# Side-chain recognition between a minibinder and a YCII-related domain-containing protein

The target is a YCII-related domain-containing protein.

Target sequence: MQFLVIARDGDDHEALQRRLAAREAHLALVEQMAKAAQHLYAAALLNDAGNMIGSVMICEFPSRDELDAWLAQEPYVKGNVWKQIEVIPCQVGPAFLRAKEV

Starting minibinder sequence: SLSPEERERERAEIKRIIRILEDLLKFIEKVKDKELRARLRRIAKDQISFLKKNPDANAKKEENKLRKVQNSLSKALAEDP

Predicted complex (target, then binder):
């Protein structure tokens, strides 16, 4: 099953510091999951000025329960980087299964 | 004039800004653009030095300076996926 995960960072003065402290572990986990074909896309969400305000992922798990278990171990969840998380079941269109063309 | 509580809160904010800037220095070193990295390093170090010499500085003004460093660093690291 494919899921869209939309996450938003905090807006306090230490939010960026929390993200940067967890970033190395987060990127390593995402790279591992991408190699295992469990993350299809990942991106930082940006405001109009180009500053990071959140994250988005399109990922594949056998069930919502397995996604939730994975999220509990995610460095941006454990590090209190993401303050809001929305999960929406989705299906990536055939044109975008070639990944990274846009 | 500021109450004793207000003065202590202002000084605590300045100490917090210094701590944040000191932590940001290690992340600034991860910026790939050498010119931008050097500029951010200098700005952060200059602000740290100023605040250590001026503990009664205006916290709001220094928060705005900190925010500019944070925004530039955030943008630079967002461009390095």
């Amino acid at each position: 099953m494919q899921f869209l995960v939309i996450a938003r960072d905090g807006d306090d003065h230490e939010a960026l510091q929390r993200r940067l402290a967890a970033r190395e572990a987060h990127l390593a986990l995402v790279e591992q999951m991408a190699k295992a074909a469990q993350h299809l896309y990942a991106a930082a969400l940006l405001n109009d000025a180009g500053n990071m305000i959140g994250s988005v992922m399109i990922c594949e798990f056998p069930s919502r329960d397995e996604l939730d278990a994975w999220l509990a171990q995610e460095p941006y969840v454990k590090g209190n980087v993401w303050k809001q998380i929305e999960v929406i079941p989705c299906q990536v269109g055939p044109a975008f299964l070639r990944a990274k063309e846009v | 004039s500021l109450s004793p509580e207000e003065r202590e809160r202002e000084r605590a904010e300045i100490k917090r800004i210094i701590r944040i800037l000191e932590d940001l220095l290690k992340f600034i070193e991860k910026v790939k653009d050498k010119e931008l990295r050097a500029r951010l390093r200098r700005i952060a170090k200059d602000q740290i030095s100023f605040l250590k010499k001026n503990p009664d500085a205006n916290a709001k003004k220094e928060e705005n300076k900190l925010r500019k460093v944070q925004n530039s660093l955030s943008k630079a690291l967002a461009e390095d996926p």

All structures and binding outcomes described here are computational predictions, and none comes from an assay.

## Tyrosine in place of Glu63

Tyrosine in place of the binder's Glu63 is worth a look, because it greatly improves predicted binding over the starting design. Both side chains reach from helix 3 to the target's His13, but an aromatic ring plausibly offers the histidine a broader surface than glutamate does. A salt bridge also appears between binder Arg16 and target Glu14. This candidate becomes the template, the design on which further mutations are made and against which they are judged.

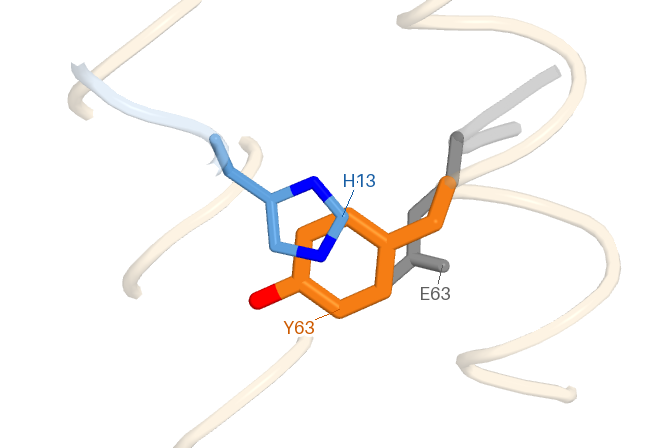
Tyrosine (orange) in place of the binder's Glu63 (gray), with the target's His13 in blue. The close-ups each come from a single predicted structure, whose polar contacts are dashed; a bond that most other predictions lack is treated as absent in the text.

## Arginine in place of Tyr63

With arginine in place of the binder's Tyr63, predicted affinity falls far below that of the template. Arginine still lies against target His13, while binder Ile20 loses contact with target Gln17. Simply reaching the histidine seems insufficient, since flexible side chains of either charge do so and fare much worse than the ring. Tyrosine stays.

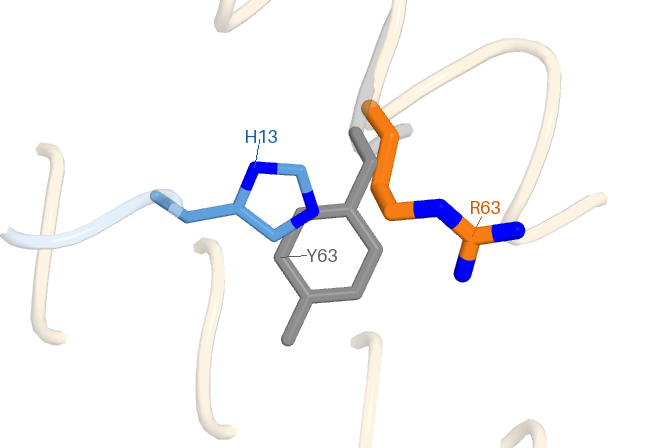
Arginine in place of Tyr63, shown with the target's His13.

## Glutamine in place of Lys75

Introduce glutamine in place of Lys75, on the binder's helix 3, and the result is an improvement in predicted binding. Lysine only grazes the target loop of Ala49, Gly50 and Asn51. Glutamine settles against it, hydrogen bonding to the Ala49 backbone and to Asn51. An amide can both donate and accept hydrogen bonds, which probably suits this uncharged stretch. The mutation joins the template.

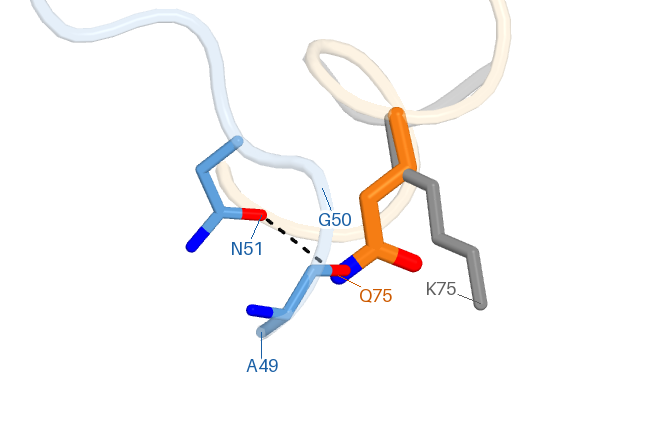
Glutamine in place of Lys75, shown with the target's Ala49, Gly50 and Asn51.

## Glutamine in place of Phe27

The verdict on glutamine in place of the binder's Phe27 is diminished predicted affinity. From helix 1, phenylalanine covers the target's Leu20 and Ala21, whereas glutamine keeps only the leucine. Along the same helix, Arg16 parts from target His13, and Ile20 leaves target Gln17 as Asp23 draws closer to it. A polar amide is likely a poor cover for this nonpolar patch, and the template keeps Phe27.

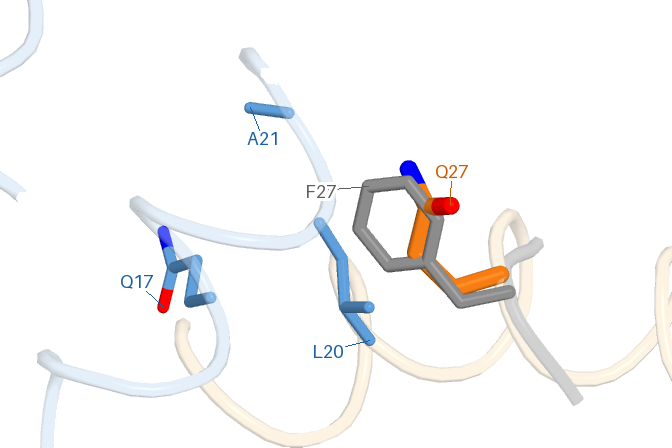
Glutamine in place of Phe27, shown with the target's Gln17, Leu20 and Ala21.

## Glutamine in place of Ser74

Glutamine in place of the binder's Ser74 deserves attention, because it impairs modelled binding. This helix 3 serine nestles against the target's Leu16 and Asn51 and hydrogen bonds to the backbone of its Met52. Glutamine retains only the Leu16 contact, and neighboring binder Gln75 loses its hydrogen bonds to the target loop. The longer side chain apparently disturbs a close fit, so serine remains.

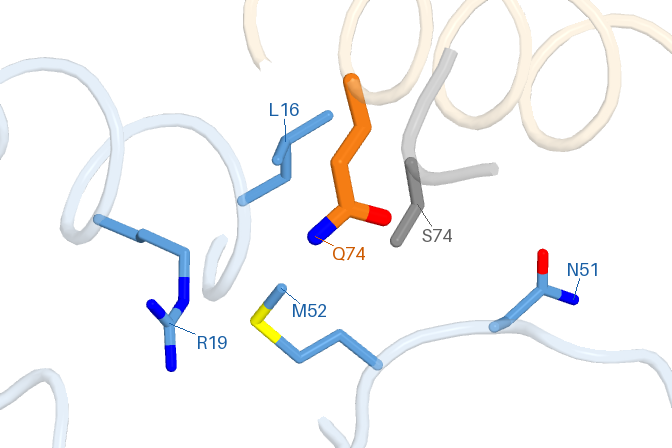
Glutamine in place of Ser74, shown with the target's Leu16, Arg19, Asn51 and Met52.

## Proline in place of Asp80

With proline in place of the binder's Asp80, predicted affinity stays near that of the template. Aspartate, in the C-terminal loop, has a backbone hydrogen bond with target Arg23, while proline makes no lasting contact. That bond seems to contribute little, perhaps because chain ends are often mobile. The template is unchanged.

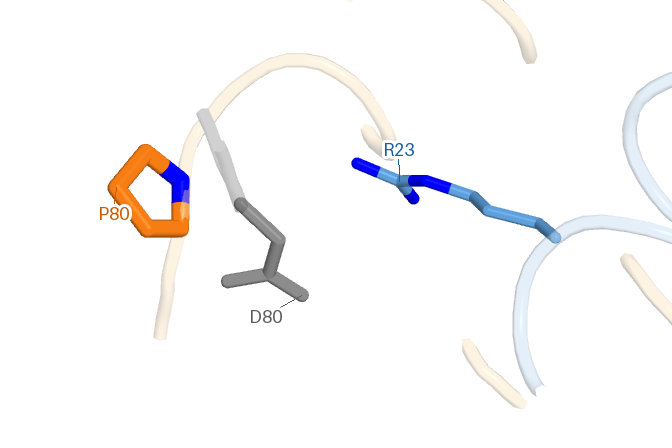
Proline in place of Asp80, shown with the target's Arg23.

## Phenylalanine in place of Leu77

Put phenylalanine in place of Leu77, at the end of the binder's helix 3, and computed binding improves. Leucine touches target Leu20 and has a backbone hydrogen bond with target Arg23. Phenylalanine gives up the bond but rests against both residues, and its larger, flat surface may fill the space better.

The surroundings adjust too. Binder Leu73 reaches target Leu16, binder Ala78 shifts from target Met52 to Leu46, and binder Pro81 gains a backbone hydrogen bond with target Ser55. Some of the benefit may come from these shifts. This candidate is the new template.

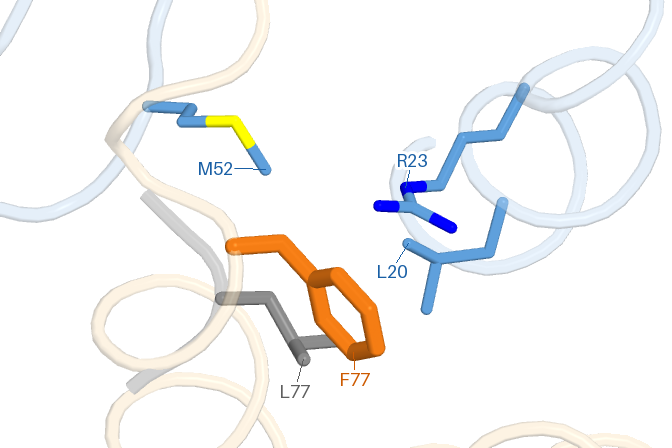
Phenylalanine in place of Leu77, shown with the target's Leu20, Arg23 and Met52.

## Alanine in place of Ile20

The verdict on alanine in place of the binder's Ile20 is a large drop in predicted affinity. Isoleucine, on helix 1, spans the target's His13, Glu14 and Gln17, whereas alanine merely brushes Gln17. Binder Arg16 and Phe27 also lose their respective contacts with target His13 and Gln17. Although these target residues are polar, they appear to need nonpolar bulk to lean on. Ile20 is kept.

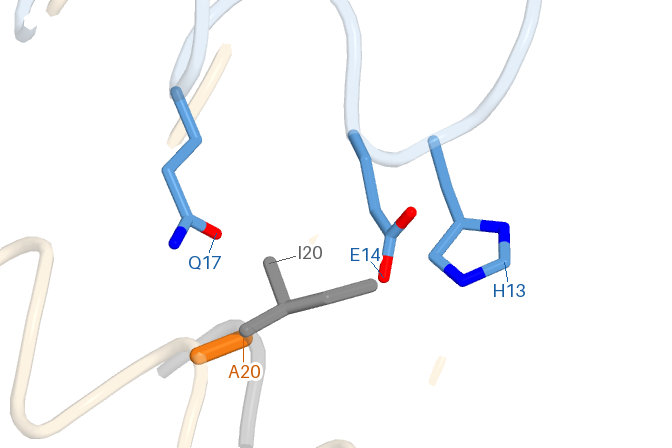
Alanine in place of Ile20, shown with the target's His13, Glu14 and Gln17.

## Isoleucine in place of Asp23

Isoleucine in place of the binder's Asp23 merits a look, because it leaves predicted binding about where it was. At this helix 1 position, a hydrogen bond to target Gln17 gives way to simple packing, and binder Phe27 loses touch with the same glutamine. Either the changes offset one another or none matters much. The mutation is not carried forward.

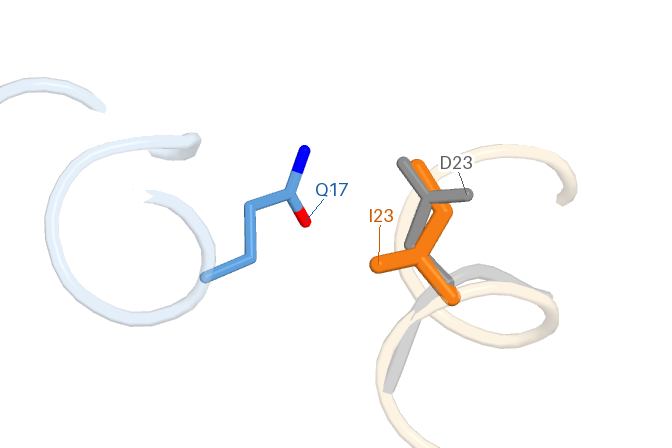
Isoleucine in place of Asp23, shown with the target's Gln17.

## Phenylalanine in place of Ala78

With phenylalanine in place of the binder's Ala78, computed affinity decreases sharply relative to the template. Both residues, sitting just past helix 3, contact Leu46 on a target strand, but with phenylalanine present binder Ser74 no longer rests on target Asn51. Crowding is a possible cause, though the contacts alone do not explain so large a loss. Alanine stays.

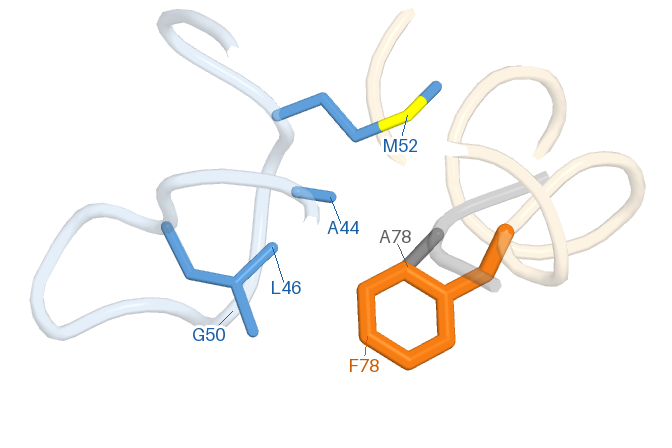
Phenylalanine in place of Ala78, shown with the target's Ala44, Leu46, Gly50 and Met52.

## Asparagine in place of Asp23

Introduce asparagine in place of the binder's Asp23 and there is no appreciable shift in predicted binding. The amide touches target Gln17 without aspartate's hydrogen bond, and binder Ile20 slips away from that residue. Neither the charge nor the bond seems essential. The template retains aspartate.

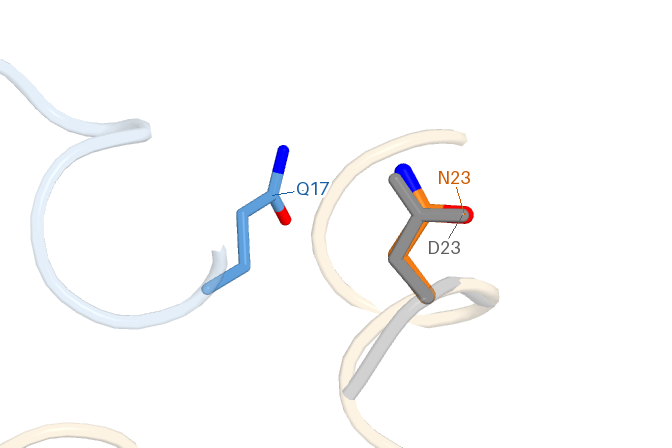
Asparagine in place of Asp23, shown with the target's Gln17.

## Glycine in place of Asp23

The verdict on glycine in place of the binder's Asp23 is that predicted affinity is essentially retained. Glycine has no persistent contact with the target, and target Gln17 loses both its hydrogen bond to this position and its contact with binder Ile20. Together with the isoleucine and asparagine candidates, this suggests that side chain 23 carries little of the binding. The template stands.

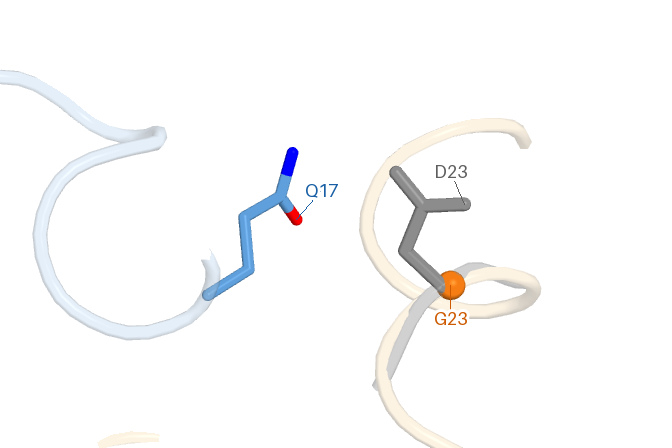
Glycine in place of Asp23, shown with the target's Gln17.

## Tryptophan in place of Gln70

Tryptophan in place of the binder's Gln70 is worth examining, because it severely impairs predicted binding. Like glutamine, it reaches from helix 3 to hydrogen bond with the backbone of target His13 and lie against target Leu16.

The differences arise elsewhere. Binder Arg16 and Leu24 separate from target His13 and Gln17, respectively. Binder Ala78 moves from target Leu46 back to Met52, and binder Asp80 regains a backbone hydrogen bond with target Arg23. The bulky indole may preserve its own contacts at the price of displacing the rest of the binder. Gln70 remains.

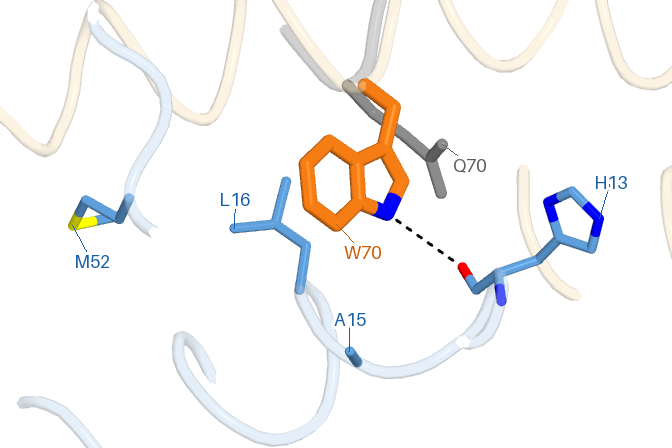
Tryptophan in place of Gln70, shown with the target's His13, Ala15, Leu16 and Met52.

## Aspartate in place of Phe77

With aspartate in place of the binder's Phe77, modelled affinity sinks far below the template's. Aspartate touches target Arg23 and forms a salt bridge with it, but abandons target Leu20. Binder Ala78 also leaves target Leu46, and binder Pro81 loses a backbone hydrogen bond with target Arg19. The ion pair apparently cannot replace the nonpolar contact that both leucine and phenylalanine supply. Phe77 is kept.

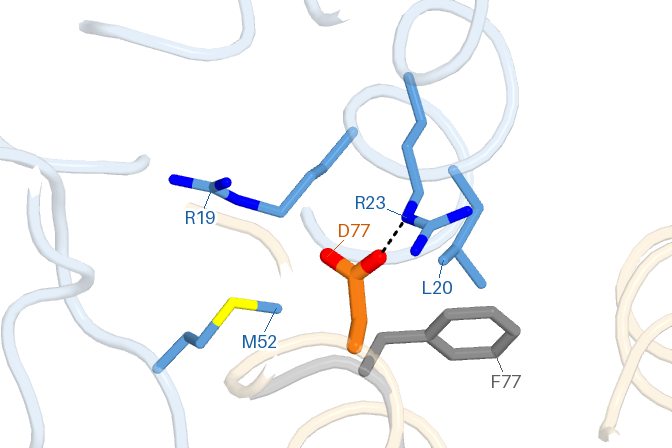
Aspartate in place of Phe77, shown with the target's Arg19, Leu20, Arg23 and Met52.

## Lysine in place of Tyr63

Put lysine in place of the binder's Tyr63 and a steep decline in predicted binding follows. Lysine scarcely reaches target His13, against which tyrosine rests. On the binder's helix 1, Arg16 also loses that histidine, while Ile20 and Leu24 lose target Gln17. As with glutamate and arginine, a flexible charged chain seems a poor substitute for the ring, and tyrosine stays.

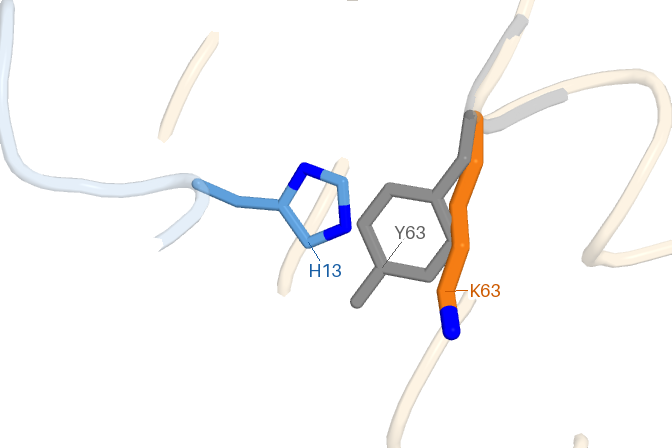
Lysine in place of Tyr63, shown with the target's His13.

## Aspartate in place of Asn71

The verdict on aspartate in place of the binder's Asn71 is computed affinity on a par with the template. Either residue on helix 3 touches target Asn51 and hydrogen bonds to it. Their shapes are similar and both can accept a hydrogen bond, which probably explains the tolerance. The mutation is not adopted.

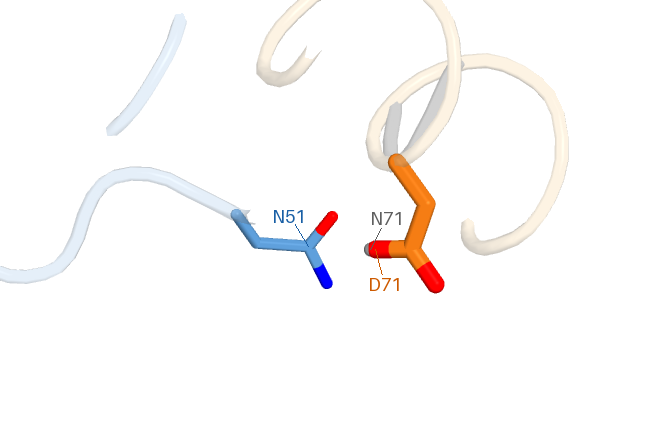
Aspartate in place of Asn71, shown with the target's Asn51.

## Glutamate in place of Lys30

Glutamate in place of the binder's Lys30 deserves a look, because it hardly moves predicted binding. Lysine, on helix 1, forms a salt bridge with target Glu24, and the mutation leaves like charges close together instead. These contacts would suggest a penalty, but screening by water may make both the attraction and the repulsion weak. The template keeps Lys30.

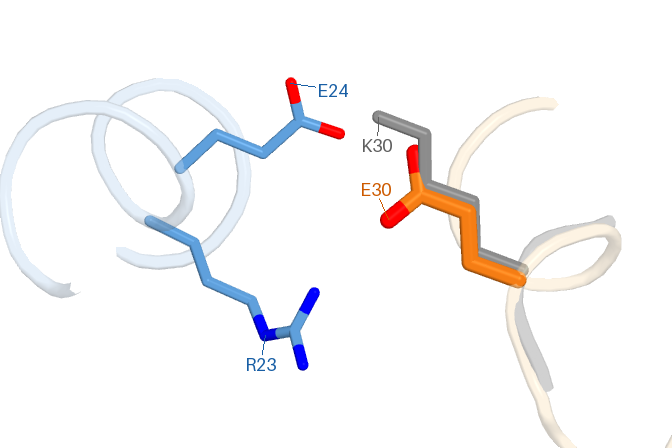
Glutamate in place of Lys30, shown with the target's Arg23 and Glu24.

## The resulting design

The best design of the series carries tyrosine in place of Glu63, glutamine in place of Lys75 and phenylalanine in place of Leu77. It is predicted to bind far better than the starting design, and its interface is modelled with confidence.

Final sequence: SLSPEERERERAEIKRIIRILEDLLKFIEKVKDKELRARLRRIAKDQISFLKKNPDANAKKEYNKLRKVQNSLSQAFAEDP

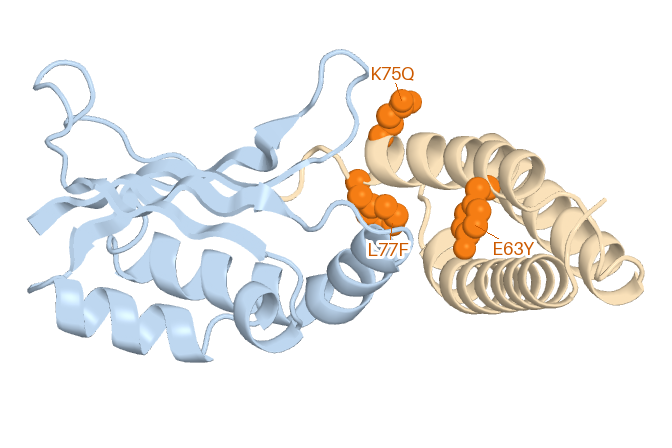
The whole final complex, with the target in pale blue, the binder in pale orange and the side chains that differ from the start as orange spheres.

## What this target wants from a binder

The predictions favor substantial aromatic or nonpolar side chains along the target surface from His13 to Arg23. On the binder, that means tyrosine at 63 against target His13, isoleucine at 20 across target His13, Glu14 and Gln17, and phenylalanines at 27 and 77 around target Leu20. Charged residues at 63 or 77, truncation at 20 and a polar amide at 27 are best avoided, as the variants tried all weaken computed binding.

The favored polar residues are those that fit closely and hydrogen bond to the target's backbone: binder Gln70, Ser74 and Gln75, paired with target His13, Met52 and Ala49, respectively. Added bulk is not welcome everywhere. The predictions prefer small side chains at binder positions 74 and 78 and strongly disfavor tryptophan at 70.

Binder positions 23, 30, 71 and 80 tolerate the mutations tried, even where a hydrogen bond or salt bridge disappears. For this target, the predictions favor well-fitted packing and hydrogen bonds to its loop backbones over charge pairing alone.